Reading an antibody interface on POP5

The surface covered here lies on ribonuclease P/MRP protein subunit POP5 from Chlorophyta. It spans one face of a helix and neighboring loops that mix charged and aromatic side chains. The binder is an antibody Fv. All structures and outcomes below come from computed predictions, and no affinity has been measured.

Target sequence: MVRFKNRFLLFELIWKDGRIDETLTEANIQAVLRDSLALNFGDYGLGVCLASQQVKYYNPLTNLCIVRCGRDQYKEVLASMTTITTFRYRTVMMHLLHNGGTLASCQRAAIEHNRAILQNMRLTQSQQKLASEAEERFQAMEI

Starting binder: VH: QVQLQQWGAGLLKPSETLSLTCGVYGESVRSGLWSWVRQPPGKRLEWIGEIYRAAFKIYHPSLKSRVTISLDMSKNQFSLNLTSVTAADTAVYFCARGRNTEGGGFSPWGQGTLVTVSS VL: DIQMTQSPSFVSASVGDRVTITCRASQGVDDYLAWYQQKPGKAPKLVIYAADKLQSGVPSRFSGSGSGTEFTLTISSLQPEDFATYYCQHLYGYTSFGQGTKLEIK

Modelled complex:
Amino acid sequence: MVRFKNRFLLFELIWKDGRIDETLTEANIQAVLRDSLALNFGDYGLGVCLASQQVKYYNPLTNLCIVRCGRDQYKEVLASMTTITTFRYRTVMMHLLHNGGTLASCQRAAIEHNRAILQNMRLTQSQQKLASEAEERFQAMEI
Amino acid sequence: QVQLQQWGAGLLKPSETLSLTCGVYGESVRSGLWSWVRQPPGKRLEWIGEIYRAAFKIYHPSLKSRVTISLDMSKNQFSLNLTSVTAADTAVYFCARGRNTEGGGFSPWGQGTLVTVSS
Amino acid sequence: DIQMTQSPSFVSASVGDRVTITCRASQGVDDYLAWYQQKPGKAPKLVIYAADKLQSGVPSRFSGSGSGTEFTLTISSLQPEDFATYYCQHLYGYTSFGQGTKLEIK
């Protein structure tokens, strides 16, 4: 099996208003990132990054987001992610928490941050169920 | 500099499908947030829904079961389909560009299309 | 669902007057609020965004203020072209518009 050279970036989305929007999805973050890649690096630059770029995880309760990209394009992906400052009329900062070459190190970082974030939240019953399943999802995540 | 121009059939019978198209000039449909808004005669503006690329769509809950908003990137257009119309769907329909900035509002708007649903 | 309520529904005023229109949200929307001017048979035009920011090309006699649940649009010295219906809009999650305030010449 040919090993694909990947980078895994862990972000926290920090919203200026501090509000949780449970309707946000991985697909939404993916679309905004692809738009940012095209804006920053043109259609050719987007095309080069798309071969290996994927949002692997997003949870609107914790705002943790895991982005896979190619080792050779991670700087472009990082720059394009961090230059996103608005989403659907809201101000956001894409804060990098971890940059590593293995899924395992990113999973450990994600679990650690997930636990820290959740300990300070008041959650509804449905939110508590979603939060308790997050660790299992991190451990089940595949490249 | 960005301009919106809309078109589509303005007279429908009950149960038909409303279909409107908005052409975008001066900007790629990829880069904006695109909305449809309607205004029944003498009443307030009612937001219908919004699209950002094919992957992000949000519709007003009261219309969600009947509404589809779509992009055509090759023609630089977006469209509205509203199925199973009734007289309550009679309104002027506008397309509008959502400004992707904090609290950005809608600018510009299309010229409007009066859609009348009659028996 | 966030309901937007404008007051007054109707204003009769003269050229040169100062006019203030109020918009209330049923729950907090921070500063995610826009104001529009609409004349008969025309599409709305954006006047104010983000509660207090003036849209490009809009005269400086227009201003907005407020945050959270209560917002105002002020026209400091009314001009003949300002007679129209004004709408507020919140932009949090789903969006919705107020019922409008009609501004007429006295």

H: and L: mark the binder's heavy and light chains, each numbered sequentially, and residues without a prefix belong to the target. Each candidate is made from and compared with the reference, the best design so far.

Q: H:Y52 in CDR-H2 rests against V32, while L:D30 in CDR-L1 forms a salt bridge with R19 and lies near the like-charged D17. If H:Y52→R + L:D30→N were adopted, would the pair be worth keeping?

A: No, predicted binding declines sharply, and the reference stays. The candidate cannot be placed reliably on the target. Arginine may be a poor substitute for a ring beside the nonpolar V32, but the charge removed from L:30 could also matter.

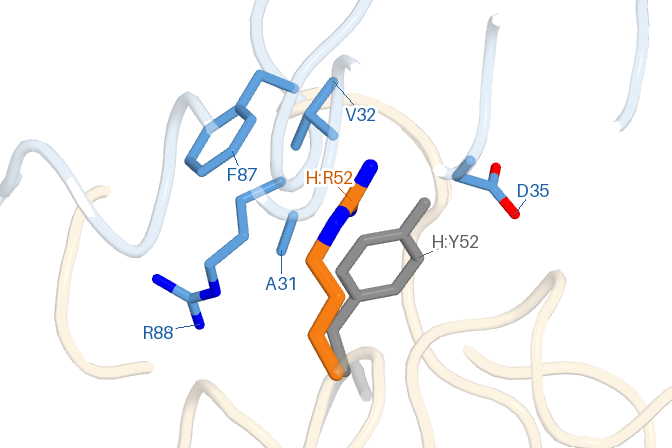
H:Y52→R is overlaid on the reference pose near V32, F87 and R88, with the old side chain gray, the new one orange and target residues blue. These views use one predicted model apiece and draw its polar contacts as dashes; the discussion ignores those that don't recur across predictions.

Q: H:F56 in CDR-H2 lies against N28 and R88. Is predicted binding gained or reduced with H:F56→M?

A: Gained, and this becomes the reference. Methionine keeps N28 and contacts F87 in place of R88. H:Y52 adds a hydrogen bond to the R88 backbone, and H:S31 reaches D35 and L39. A flexible nonpolar chain probably lets the loop settle better than the rigid ring does.

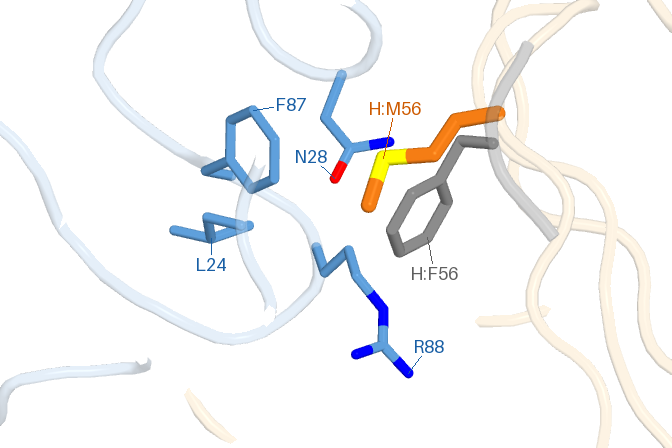
H:F56→M is shown with L24, N28, F87 and R88.

Q: H:R30 pairs with D43, L:G28 has no lasting contact, L:D30 sits near D17, and the L:G93 backbone bonds to R88. Would H:R30→D + L:G28→K + L:D30→Y + L:G93→T disrupt binding?

A: Yes, predicted binding drops, so the reference stands. L:Y30 meets D17 and L:T93 adds a bond to R19, but neither H:D30 nor L:K28 holds a contact. H:S31 lets go of D35 and L39, and H:Y52 of the T86 backbone. Reversing a charge near the acidic D35 and D43 is a plausible cause, though untested alone.

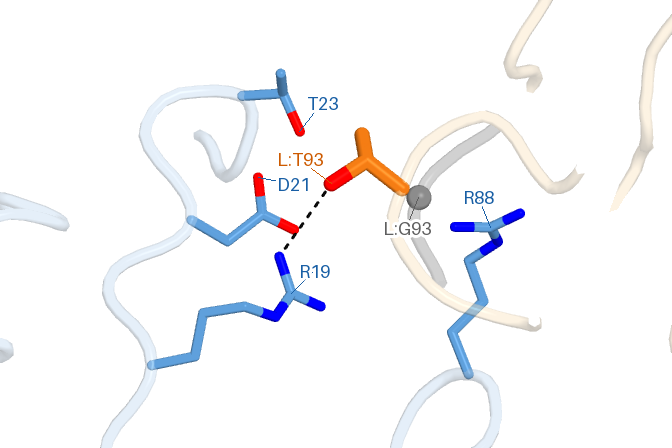
L:G93→T is shown with R19, D21, T23 and R88.

Q: H:S31 touches D35 and L39, H:L33 leans on R88 and Y89, and H:R99 grazes Y89. H:Y52 contacts V32, F87 and R88 and bonds to the T86 and R88 backbone. Before I order H:S31→G + H:L33→I + H:Y52→N + H:R99→I, does the set hurt binding?

A: Yes, predicted binding suffers badly, and the set is dropped. No trustworthy pose emerges. Losing H:Y52 is the leading suspect, since asparagine has neither its reach nor its broad surface, but the other mutations may contribute.

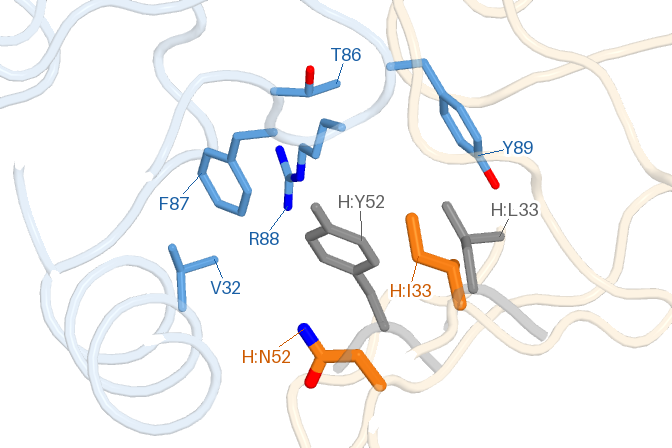
H:Y52→N and H:L33→I are shown with V32, T86, F87, R88 and Y89.

Q: H:E102 in CDR-H3 forms a salt bridge with K16. In CDR-L3, L:Y92 lies against R19 and L:T95 has no stable partner. Does H:E102→D + L:Y92→L + L:T95→L cost us anything in binding?

A: No, predicted binding gains, and all three enter the reference. H:D102 keeps K16 and adds hydrogen bonds to the side chain and backbone of T91. L:L92 retains R19, and L:L95 reaches Y89. H:N100 now bonds to T86 and the R88 backbone, while H:S31 loses D35. The shorter acid and the extra nonpolar cover for Y89 may both help.

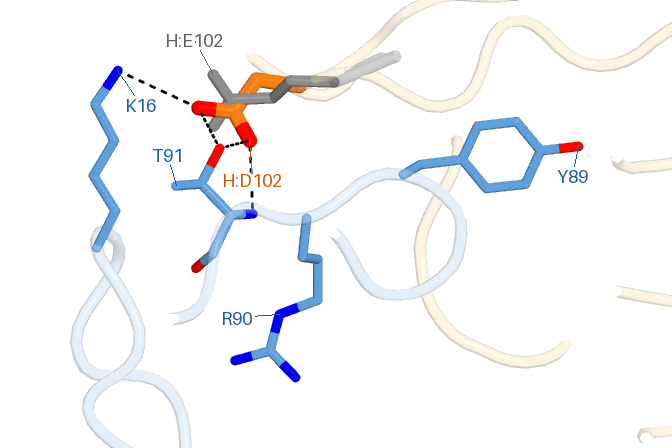
H:E102→D is shown with K16, Y89, R90 and T91.

Q: H:L33 in CDR-H1 sits against R88 and Y89. If you tried H:L33→I, what outcome would you anticipate?

A: Essentially no change in predicted binding, so the reference keeps leucine. Isoleucine touches the same residues, suggesting that either shape supplies enough nonpolar surface.

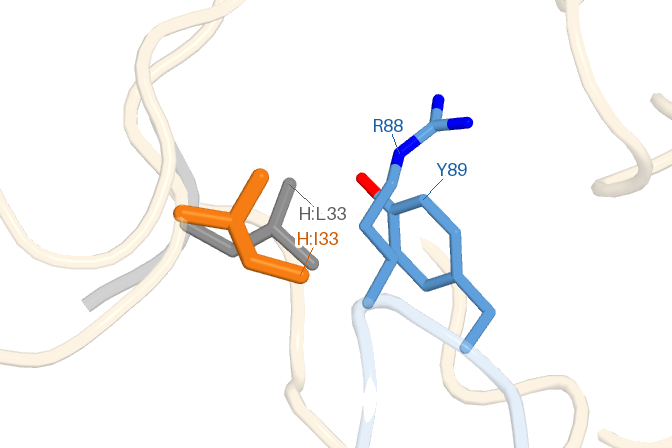
H:L33→I is shown with R88 and Y89.

Q: H:R30 now only skims D35, A38 and D43, and H:R99 skims R88 and Y89. L:L92 contacts R19, and the L:G93 backbone bonds to R88. Would H:R30→H + H:R99→E + L:L92→F + L:G93→T be worth keeping?

A: Not especially; predicted binding barely changes, and the reference stays. H:H30 bonds to D35 and meets L39, while H:E99 remains marginal. L:F92 extends to D21 and R90, and L:T93 to D21 and T23, but L:D30 loses its salt bridge with R19. Gains and losses may cancel, so a wider footprint need not mean a better design.

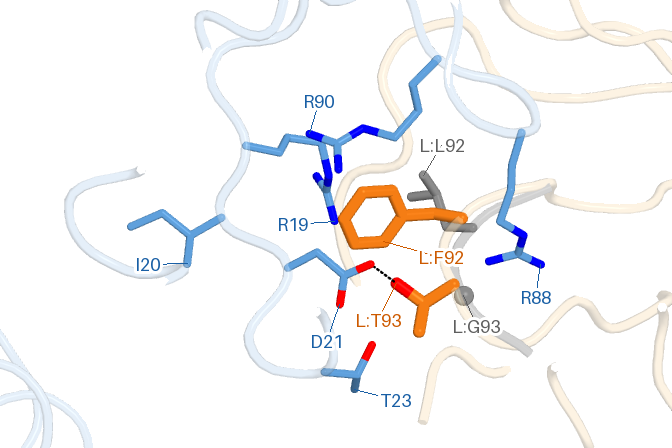
L:L92→F and L:G93→T are shown with R19, D21, T23, R88 and R90.

Q: H:I58 rests on R88, H:D102 holds K16 and T91, H:F106 contacts Y89, and the L:G28 backbone bonds to R19. Is predicted binding gained or reduced with H:I58→D + H:D102→F + H:F106→V + L:G28→S?

A: Greatly reduced, and nothing carries forward. The model finds no dependable placement. Phenylalanine cannot reproduce the acid's bonds to K16 and T91, and the other heavy-chain mutations remove nonpolar bulk beside R88 and Y89. Any of these could be responsible.

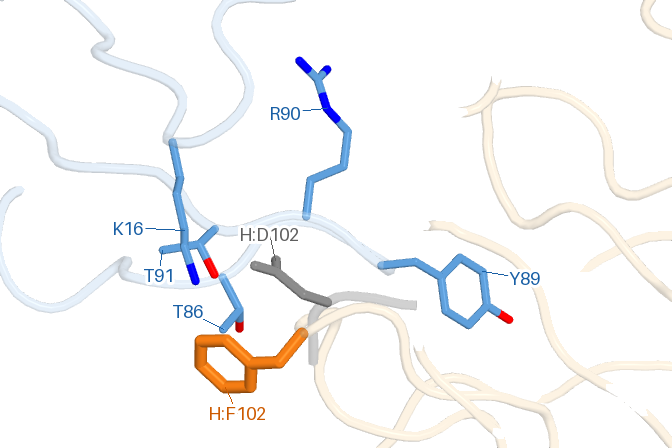
H:D102→F is overlaid on the reference pose near K16, Y89, R90 and T91.

Q: H:D102 bonds to K16 and T91, and L:L95 lies against Y89. Would H:D102→E + L:L95→W disrupt binding?

A: Yes, predicted binding weakens, and the reference holds. H:E102 keeps T91 and touches R90 but misses K16. L:W95 contacts R88 instead of Y89, and the bonds from H:E50 to Y89 and H:N100 to T86 disappear. Glutamate reaches K16 in earlier designs, so its length alone is a doubtful explanation; the bulky tryptophan may be shifting the fit.

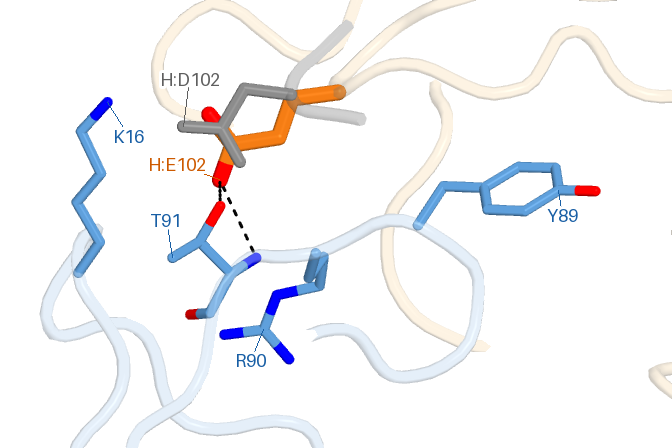
H:D102→E is shown with K16, Y89, R90 and T91.

Q: H:L33 contacts R88 and Y89, while H:T101 in CDR-H3 only brushes R88, Y89 and R90. Before I put H:L33→I + H:T101→Y on the order sheet, does the pair hurt binding?

A: No, it is predicted to help, and both join the reference. H:I33 keeps the same partners, H:Y101 barely reaches the target, and H:D102 gains contact with R90. Since H:L33→I is neutral alone, the tyrosine or the combination likely accounts for the gain. The contacts do little to explain it.

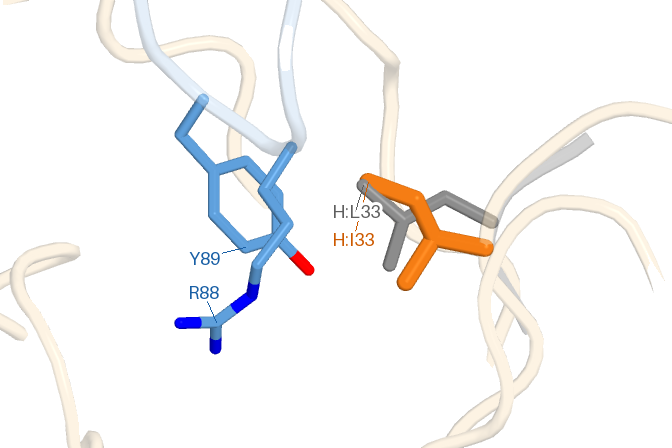
H:L33→I is shown beside R88 and Y89.

Q: H:I33 meets R88 and Y89, and H:Y101 is at the fringe. H:R53 lies along V32, D35 and S36, forming a salt bridge with D35. L:Y32 bonds to D17 and touches R90. Does H:I33→L + H:R53→Y + H:Y101→H + L:Y32→S cost us anything?

A: Yes, much predicted binding is lost, leaving the reference in place. H:Y53 still touches V32 and D35 but cannot form the salt bridge, and L:S32 loses the bond to D17. H:L33 keeps only Y89, H:H101 stays peripheral, and H:Y52 loses V32 and its bonds to the target backbone. Weakened anchoring on both sides of the site probably explains the fall.

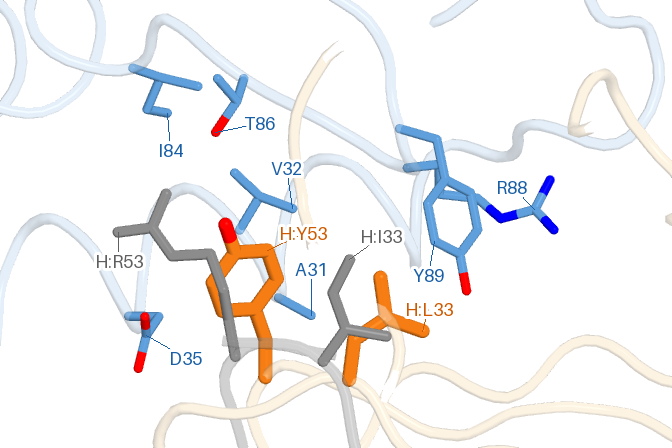
H:R53→Y and H:I33→L are shown with V32, D35, R88 and Y89.

Q: H:R99 grazes R88 and Y89, L:L91 rests on Y89, and the L:G93 backbone bonds to R88. What would you anticipate from H:R99→D + L:L91→F + L:G93→D?

A: A large predicted decline, so the reference is unchanged. L:F91 keeps Y89 and H:D99 hardly touches it. L:D93 retains the backbone bond and gains a salt bridge with R19, but it sits near the acidic D21. H:D102 also loses R90 and T91. Charge repulsion and a displaced CDR-H3 may outweigh the new bridge.

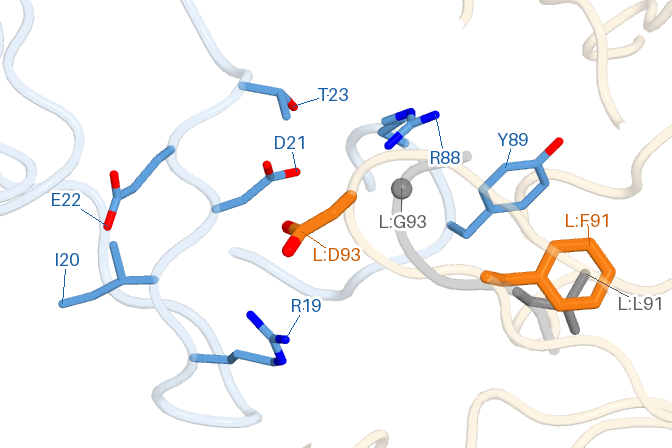
L:G93→D and L:L91→F are shown with R19, D21, R88 and Y89.

Q: H:S31 and H:K57 have no lasting contacts, H:Y101 skims T86, R88 and Y89, and L:Y32 bonds to D17 and touches R90. Would H:S31→G + H:K57→I + H:Y101→I + L:Y32→N be worth keeping?

A: Yes, predicted binding improves, giving a new reference. H:G31 makes no steady contact, and H:I57 and H:I101 only graze the target. L:N32 preserves the hydrogen bond to D17, while L:L92 picks up R90. L:D30 rests against D17 without the earlier charge repulsion, though it loses its R19 salt bridge. The smaller L:N32 may ease the local fit, but no mutation can be credited separately.

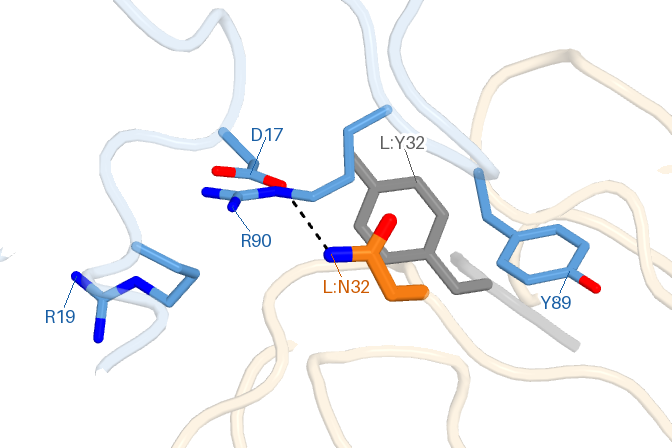
L:Y32→N is shown with D17, R19, Y89 and R90.

Q: H:G98 brushes Y89, H:F106 lies against it, and L:D30 contacts D17 and R19. Is predicted binding gained or reduced with H:G98→T + H:F106→T + L:D30→E?

A: Sharply reduced, and the reference stays. The candidate has no convincing pose. Threonine at H:106 removes an aromatic neighbor of Y89, and at H:98 it may crowd the loop. The longer acid at L:30 could also contribute.

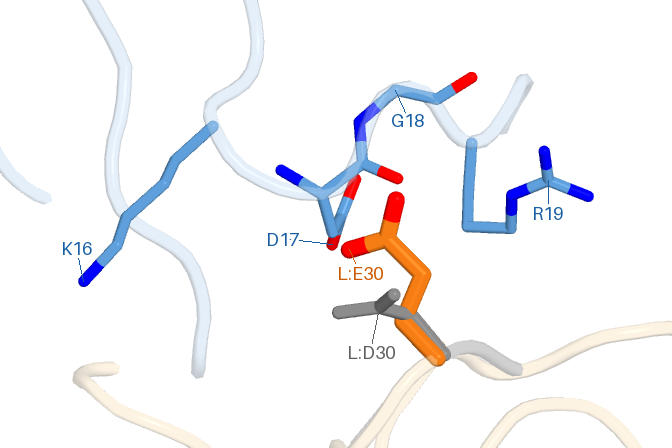
L:D30→E is overlaid on the reference pose near K16, D17 and R19.

The best design overall is this last reference, with a confidently modelled interface and much better predicted binding than the start. Its net mutations are H:S31→G + H:L33→I + H:F56→M + H:K57→I + H:T101→I + H:E102→D + L:Y32→N + L:Y92→L + L:T95→L.

Final binder: VH: QVQLQQWGAGLLKPSETLSLTCGVYGESVRGGIWSWVRQPPGKRLEWIGEIYRAAMIIYHPSLKSRVTISLDMSKNQFSLNLTSVTAADTAVYFCARGRNIDGGGFSPWGQGTLVTVSS VL: DIQMTQSPSFVSASVGDRVTITCRASQGVDDNLAWYQQKPGKAPKLVIYAADKLQSGVPSRFSGSGSGTEFTLTISSLQPEDFATYYCQHLLGYLSFGQGTKLEIK

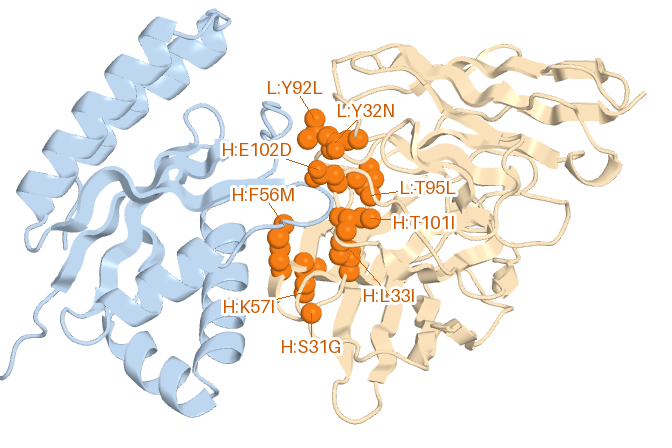
The final complex shows the target in pale blue, the binder in pale orange and the mutated side chains as orange spheres.

The predictions favor a binder built around R88 and Y89. Nonpolar side chains at H:33, H:58, H:106, L:91 and L:95 surround that pair, with either leucine or isoleucine serving at H:33. H:E50 bonds to both target residues, and the backbones of H:G103 and L:G93 add hydrogen bonds. Toward the helix, the favored choices are tyrosine at H:52, flexible methionine at H:56, and arginines at H:30 and H:53 facing D35. Across the site, they are aspartate at H:102 for K16 and T91, and a side chain at L:32 that can hydrogen bond to D17.

The predictions argue against replacing H:Y52 or H:R53, shrinking H:F106, removing the acid at H:102, putting tryptophan at L:95, or placing acids at H:30 or L:93 near the target's own. These warnings come from mutations made in groups, so each remains an inference.